# Antibody Fv variants against the carrier domain of nonribosomal peptide synthetase vlms

A loop tryptophan, flanked by helices, marked the site examined on the carrier domain of nonribosomal peptide synthetase vlms from Lecanicillium sp. All structures and binding effects described here were predicted by computation, and none was measured.

Target sequence: GSCRTTLGKVAADIFEMNVETLDWDMSFIQMGGDSILAIDFIVRCRDEGIWVDMMDLLTVDTLAELADSIDEQN

Starting Fv: VH: QVQLQESGPGLVKPSETLSLTCTVSGFSVSKGGWHWVRQAPGKGLEWLGVIGGKGTTGYNTPFTSRLTISVDTSKNQFSLKLSSVTAADTAVYYCARSVIGLFWHWGQGTLVTVSS VL: EIVLTQSPDFQSVTPKEKVTITCRASQSVDAYLHWYQQKPDQSPKLLIKHASELESGIPSRFSGSGSGTDFTLTINSLEAEDAATYYCQQSASALLTFGQGTKLEIK

Predicted structure:
């Protein structure tokens, strides 16, 4: 299944925004993320059963591509 | 069925630039993380660096001054240039695709020998 | 840099034995520790992801355990085709690293 619902909820919580205004064509870094916020994101995703690795989160071009990569793994 | 294939010269002279290309088929190079990993004869795996489909790079610390990884979306390829090589750079070079930090797809590897 | 130290470097093993390989990380990698098998003249092959998740198509005699800094790959009842070099790899850091490898040979 698709992980976008969970990733979106976590990102919106971390960046204190409405999930419906989330721009899936932005990267975690473009949204204002850094390595500290990345740890929080990773932990929250893992609590929901979703594996997100630090390298991917900091280097993938968009959240959409991150979600697609995670879904491909499954 | 993602496939990766390394290509380039098998022999490079000391002080010159080692240049390799990885051709990707079955998947777009514009998505995902694309890596170079090498293995000196009889030694372990050494991660060199990564490039994302839109050009964001990350390099292993010892290589930051000598390594360039680039992507060519029109050819569905990504490439390695390693400058100022010595005998210590003799290795099998693998290109690989990562999915969530995992190396699922590897090329077959190509030996590059640095010798006069 | 997260250094992964495997033990042993080399082990001569007999078929049907239980084989245990360890990987110790210089700092916590949580469960972001993966295992690969590499046979002579072949590319590495993913065996175990996220410390304990067996990859599809890998025989059930392989298992992984651990979290934090101490990890174990176990081969329960070794087969002759399991003679290979085994590597751990961490993805907790953007700077990916591999262990130095553990070579298994058949006695």

Residues were numbered sequentially along each chain, without an antibody numbering scheme. In the starting model, the light chain surrounded target W51, both chains touched target M55, and the heavy chain reached target residues from D56 to Q73. Each mutant was compared with the parent sequence, meaning the best design at that point, and only mutations that improved on it were carried forward.

## Light-chain Y32→V

In the Y32→V mutant, predicted recognition of the target was poorer than in the parent sequence. The CDR-L1 tyrosine had lain against target I42, W51, V52 and D53 and hydrogen-bonded to the V52 backbone. The mutant could not be placed reliably, and the short, branched valine may have covered this patch poorly.

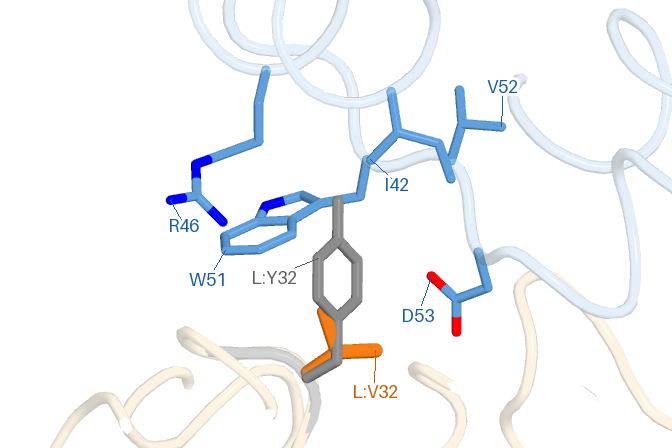
Light-chain Y32→V is overlaid on the parent pose, with the old side chain gray, the new one orange, and target I42, R46, W51, V52 and D53 blue. Each close-up shows one of several predicted models, with close polar atoms joined by dashes; the discussion ignores those that don't recur across predictions.

## Light-chain Y32→L

When Y32→L was assessed, the binder was predicted to underperform the parent sequence. Again, no dependable binding geometry replaced the tyrosine's contacts around target W51. A larger branched hydrophobic side chain apparently did not suit this surface either.

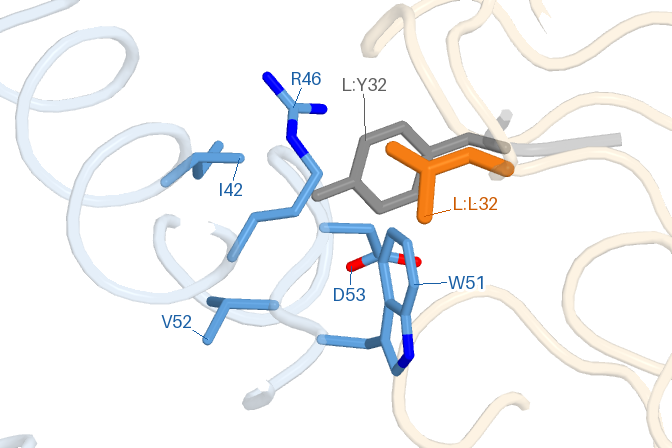
Light-chain Y32→L is shown with target I42, R46, W51, V52 and D53.

## Heavy-chain G33→Q

Relative to the parent sequence, G33→Q was predicted to bind better, and it was carried forward. The CDR-H1 glycine had made no consistent contact, whereas glutamine hydrogen-bonded to target T59 and rested against V60. Its neutral amide plausibly bridged a gap to this acidic surface.

Elsewhere, hydrogen bonds formed from heavy-chain T56 to target D61 and from the heavy-chain G101 backbone to target D53, while light-chain S91 lost its bond to that same D53.

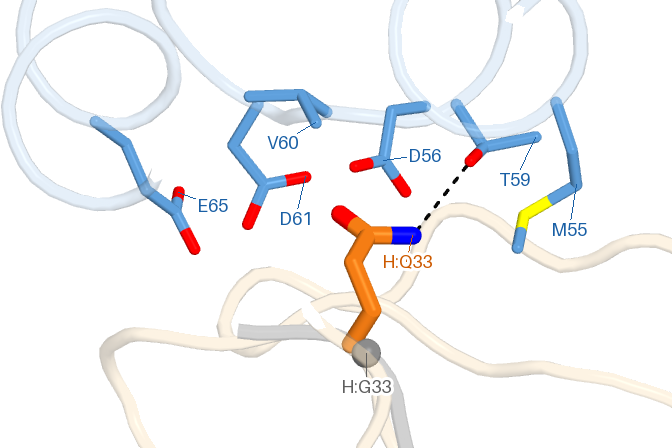
Heavy-chain G33→Q is shown with target D56, T59, V60 and D61.

## Heavy-chain V99→A

With V99→A in place, the parent sequence was expected to be matched as a binder. The CDR-H3 valine had touched target S69 and Q73, and alanine reached only Q73. The extra packing therefore seemed to contribute little.

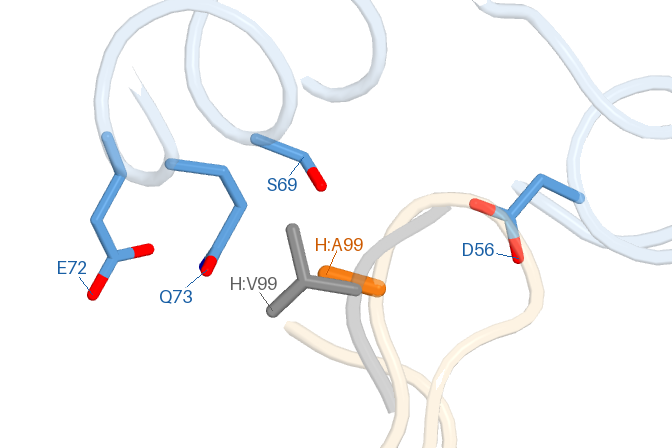
Heavy-chain V99→A is shown with target D56, S69, E72 and Q73.

## Heavy-chain G53→Y

In the G53→Y mutant, computed recognition was about equal to that of the parent sequence. This CDR-H2 position kept its backbone hydrogen bond to target D61, and tyrosine added packing there. Heavy-chain I100 gained contact with target S69, but heavy-chain G101 lost its bond to target D53 and light-chain A94 left target M55. These changes may have cancelled out.

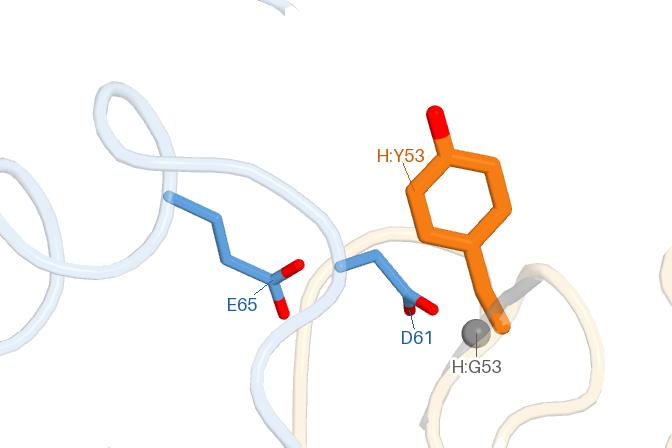
Heavy-chain G53→Y is shown with target D61 and E65.

## Heavy-chain G32→P

On assessment of G32→P, the modelled binder performed like the parent sequence. The CDR-H1 glycine had formed a backbone hydrogen bond to target E65. Proline, which has no amide hydrogen, instead leaned on target V60, perhaps an even exchange. Light-chain A94 also lost contact with target M55.

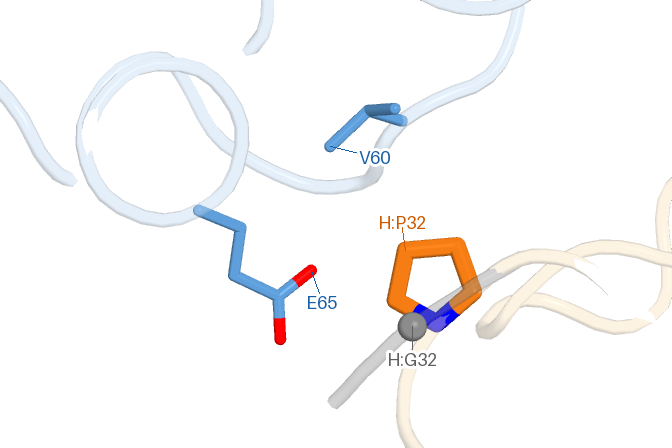
Heavy-chain G32→P is shown with target V60 and E65.

## Light-chain L96→I

Relative to the parent sequence, L96→I was predicted to bind about the same. Both isomers contacted target M55 from CDR-L3, although light-chain A94 no longer did so in the mutant. The flexible methionine seemed to accommodate either hydrophobic shape.

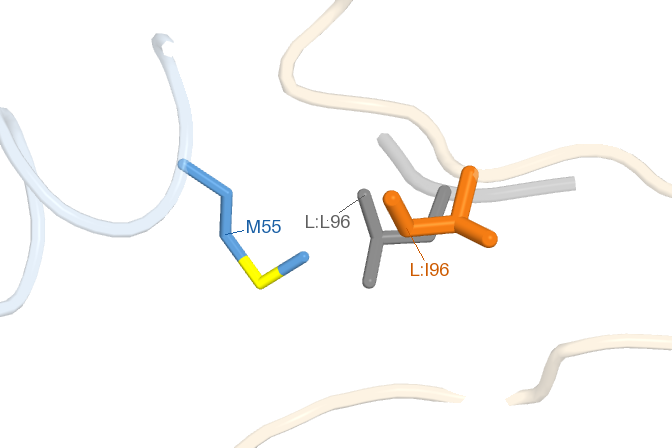
Light-chain L96→I is shown with target M55.

## Heavy-chain G32→E

With G32→E introduced, the parent sequence was expected to remain the better binder. Glycine's backbone bond to target E65 gave way to a hydrogen bond with S69, but the new carboxylate lay close to target E72. Repulsion between the negative charges probably outweighed the new bond.

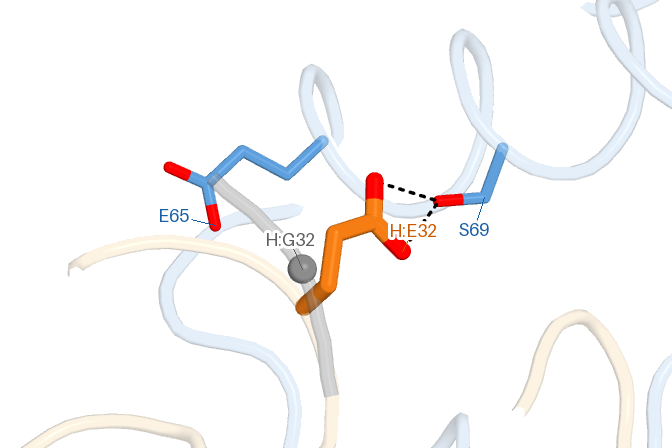
Heavy-chain G32→E is shown with target E65 and S69.

## Heavy-chain G32→L

In the G32→L mutant, predicted recognition was far poorer than in the parent sequence. Glycine had bonded to target E65, but the leucine complex was too uncertain for contacts to be assigned. Alongside the proline and glutamate results, this suggested room for only a compact residue.

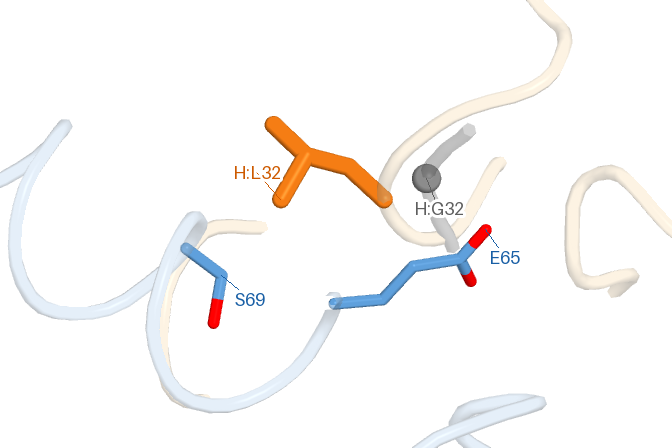
Heavy-chain G32→L is shown with target E65 and S69.

## Heavy-chain H35→F

When H35→F was assessed, the binder fell short of the parent sequence in the predictions. The CDR-H1 histidine had packed against target M55, and phenylalanine gave no trustworthy pose. Its larger ring, unable to form histidine's hydrogen bonds, may have disturbed the pocket around the methionine.

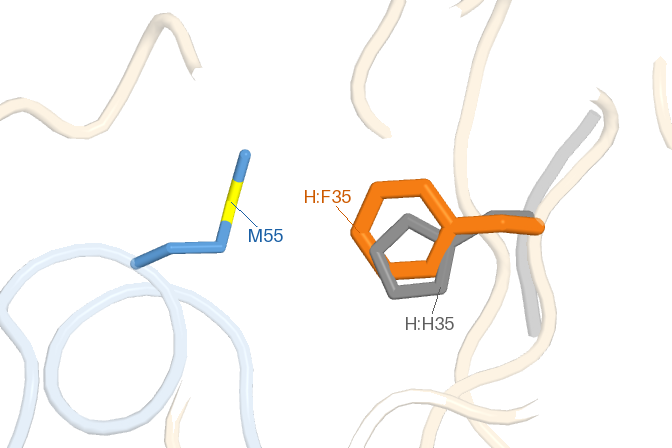
Heavy-chain H35→F is shown with target M55.

## Heavy-chain G52→H

Relative to the parent sequence, G52→H was predicted to bind far better, and it was retained. The CDR-H2 glycine had only grazed target D61. Histidine settled against V60, D61 and E65 and hydrogen-bonded to E65, so a polar ring appeared to fill unused space beside these acidic residues.

That gain seemingly outweighed the loss of heavy-chain Q33 packing against target V60 and of the backbone bonds from heavy-chain G53 and K54 to target D61.

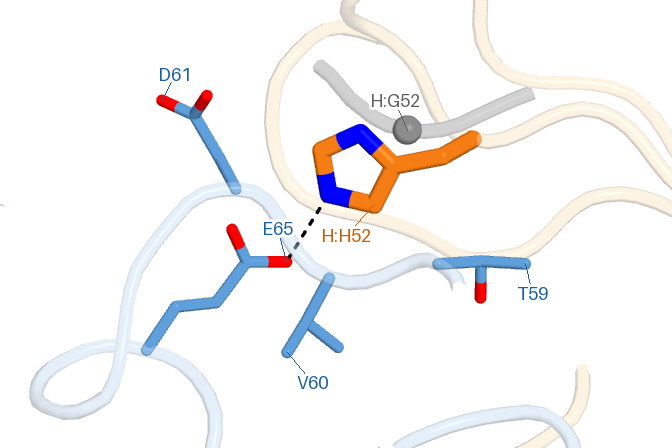
Heavy-chain G52→H is shown with target T59, V60, D61 and E65.

## Light-chain D30→Q

With D30→Q in place, the parent sequence was expected to be the better binder by a wide margin. The CDR-L1 aspartate had formed a salt bridge with target R46, and the mutant could not be positioned with confidence. Neutral glutamine cannot supply that charge pairing, which probably helped to anchor the light chain.

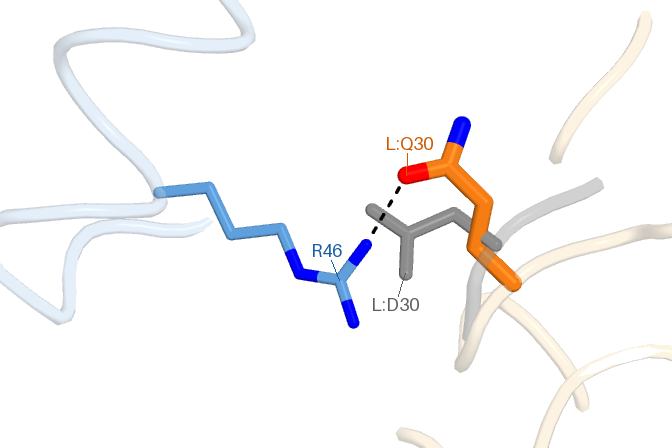
Light-chain D30→Q is shown with target R46.

## Heavy-chain W104→L

In the W104→L mutant, computed recognition improved over the parent sequence, and the mutation was kept. The CDR-H3 tryptophan had pressed against target Q73, which leucine scarcely reached. However, heavy-chain Q33 gained a hydrogen bond to target D56, and heavy-chain V99 and I100 gained packing with target E72 and S69, respectively. Removing bulk may have let the neighbouring residues seat more closely.

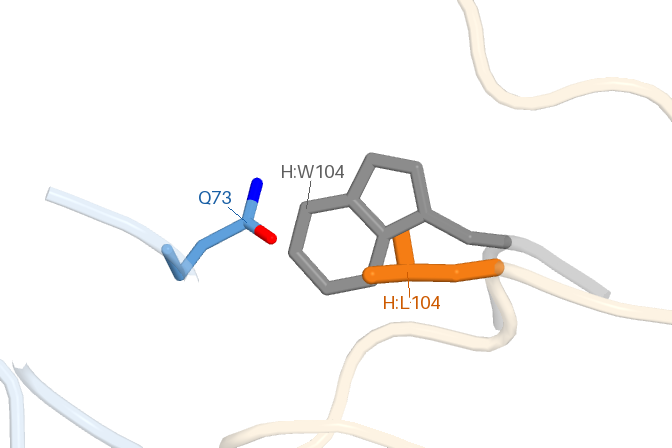
Heavy-chain W104→L is shown with target Q73.

## Light-chain E55→H

On assessment of E55→H, the binder was predicted to perform far below the parent sequence. Both glutamate and histidine made only marginal contact with target Q73 from this CDR-L2 position. The contacts did not explain the loss.

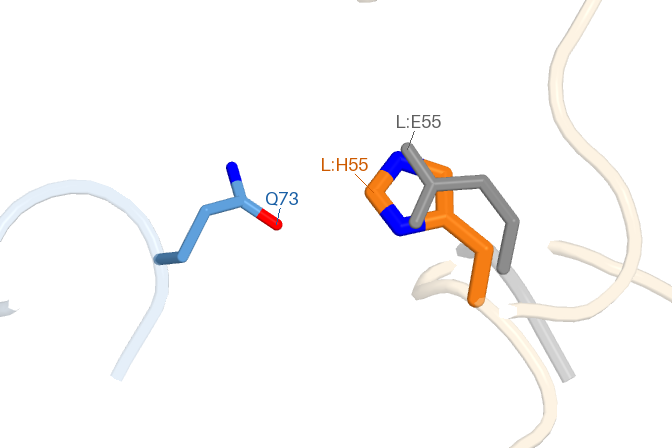
Light-chain E55→H is shown with target Q73.

## Light-chain Y32→M

Relative to the parent sequence, Y32→M was predicted to bind about equally well. Methionine kept the packing with target W51 and D53 but gave up I42, R46 and V52, including the backbone hydrogen bond. Heavy-chain Q33 also lost its bond to target D56.

The tyrosine ring and hydroxyl thus seemed dispensable here. An unbranched side chain may have fitted beside target W51 where valine and leucine could not, although those were tested in an earlier parent.

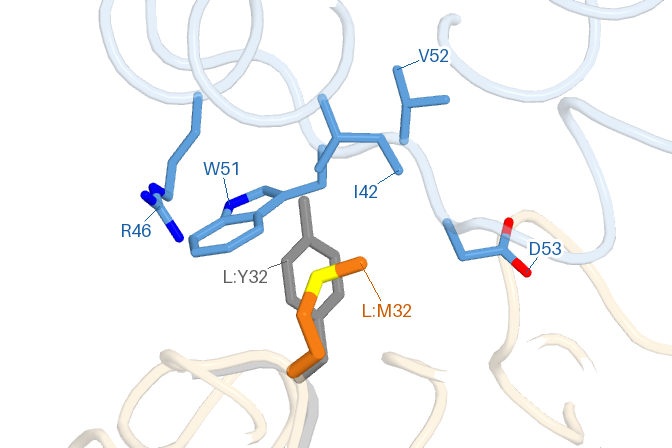
Light-chain Y32→M is shown with target I42, R46, W51, V52 and D53.

## Heavy-chain G58→I

With G58→I introduced, the parent sequence was expected to be outperformed, and this mutant replaced it. The CDR-H2 glycine had lacked a stable contact, whereas isoleucine lay against target T59. Added nonpolar contact with the threonine plausibly explained the gain, even though light-chain L96 lost its packing with target M55.

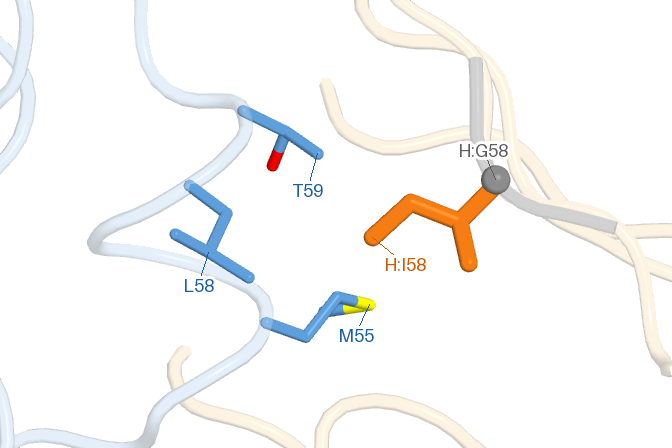
Heavy-chain G58→I is shown with target M55, L58 and T59.

## Heavy-chain H52→R

In the H52→R mutant, modelled recognition was poorer than in the parent sequence. Histidine had contacted target T59, V60, D61 and E65, with a hydrogen bond to E65. Arginine formed salt bridges with D56 and E65 and a hydrogen bond to T59, but packed against only T59 and V60.

Light-chain A94 regained contact with target M55, while heavy-chain Q33 lost its bond to target T59. The long side chain may have competed with that glutamine and fitted less snugly than the ring, despite its complementary charge.

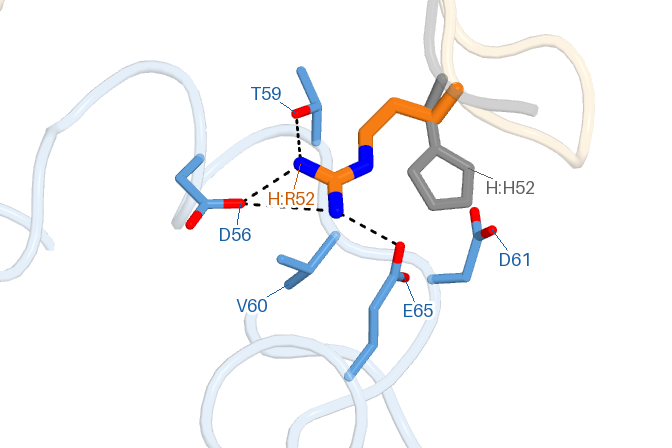
Heavy-chain H52→R is shown with target D56, T59, V60, D61 and E65.

## Heavy-chain V99→L

When V99→L was assessed, the binder was predicted to perform like the parent sequence. Leucine kept valine's contacts with target S69 and E72 and added Q73. As with alanine, the amount of packing at this position seemed to matter little.

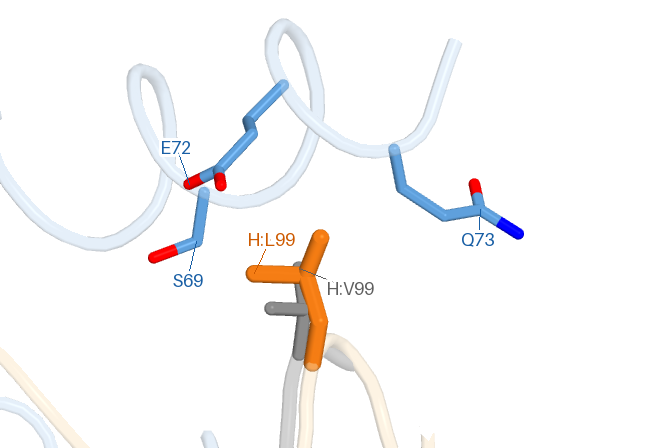
Heavy-chain V99→L is shown with target S69, E72 and Q73.

## Heavy-chain G33→Q/G52→H/G58→I/W104→L

The best design combined these four heavy-chain mutations with the unchanged light chain. It was predicted to bind far better than the starting Fv, and its interface was modelled with confidence.

Final Fv: VH: QVQLQESGPGLVKPSETLSLTCTVSGFSVSKGQWHWVRQAPGKGLEWLGVIHGKGTTIYNTPFTSRLTISVDTSKNQFSLKLSSVTAADTAVYYCARSVIGLFLHWGQGTLVTVSS VL: EIVLTQSPDFQSVTPKEKVTITCRASQSVDAYLHWYQQKPDQSPKLLIKHASELESGIPSRFSGSGSGTDFTLTINSLEAEDAATYYCQQSASALLTFGQGTKLEIK

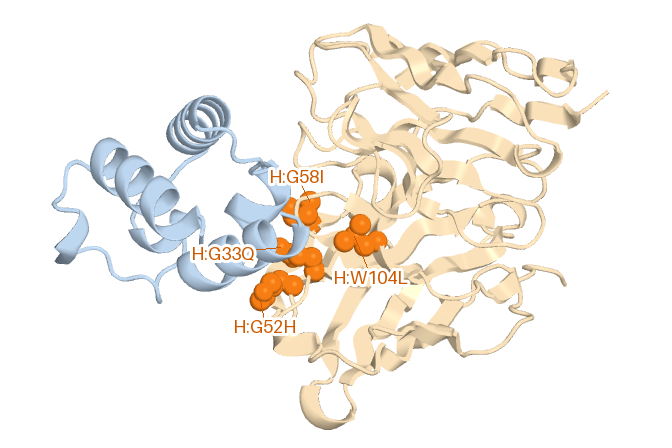
The whole final complex is shown with the target pale blue, the binder pale orange, and side chains differing from the start as orange spheres.

## What the predictions favored

Along target D56 to E65, the predictions favored replacing particular heavy-chain glycines with side chains that reached the surface: a hydrogen-bonding amide at 33, a polar ring at 52 and a branched hydrophobic residue at 58. They also preferred histidine to phenylalanine at heavy-chain 35, beside target M55, and leucine to tryptophan at heavy-chain 104. Heavy-chain 99 accepted alanine, valine or leucine. Heavy-chain R97 paired with target E72, and heavy-chain I100 contacted target D56, S69, I70 and Q73, but neither position was varied.

On the light chain, the predictions favored an acidic residue at 30 opposite target R46, tyrosine or methionine at 32 against target W51, and glutamate at 55 despite its marginal contact. Light-chain A31, H50 and E53, also unvaried, completed the enclosure of the tryptophan.

The changes to avoid were valine or leucine at light-chain 32, loss of the acids at light-chain 30 and 55, leucine or glutamate at heavy-chain 32, and arginine in place of heavy-chain H52. Even on this acidic surface, close fit appeared to serve predicted binding better than additional salt bridges did.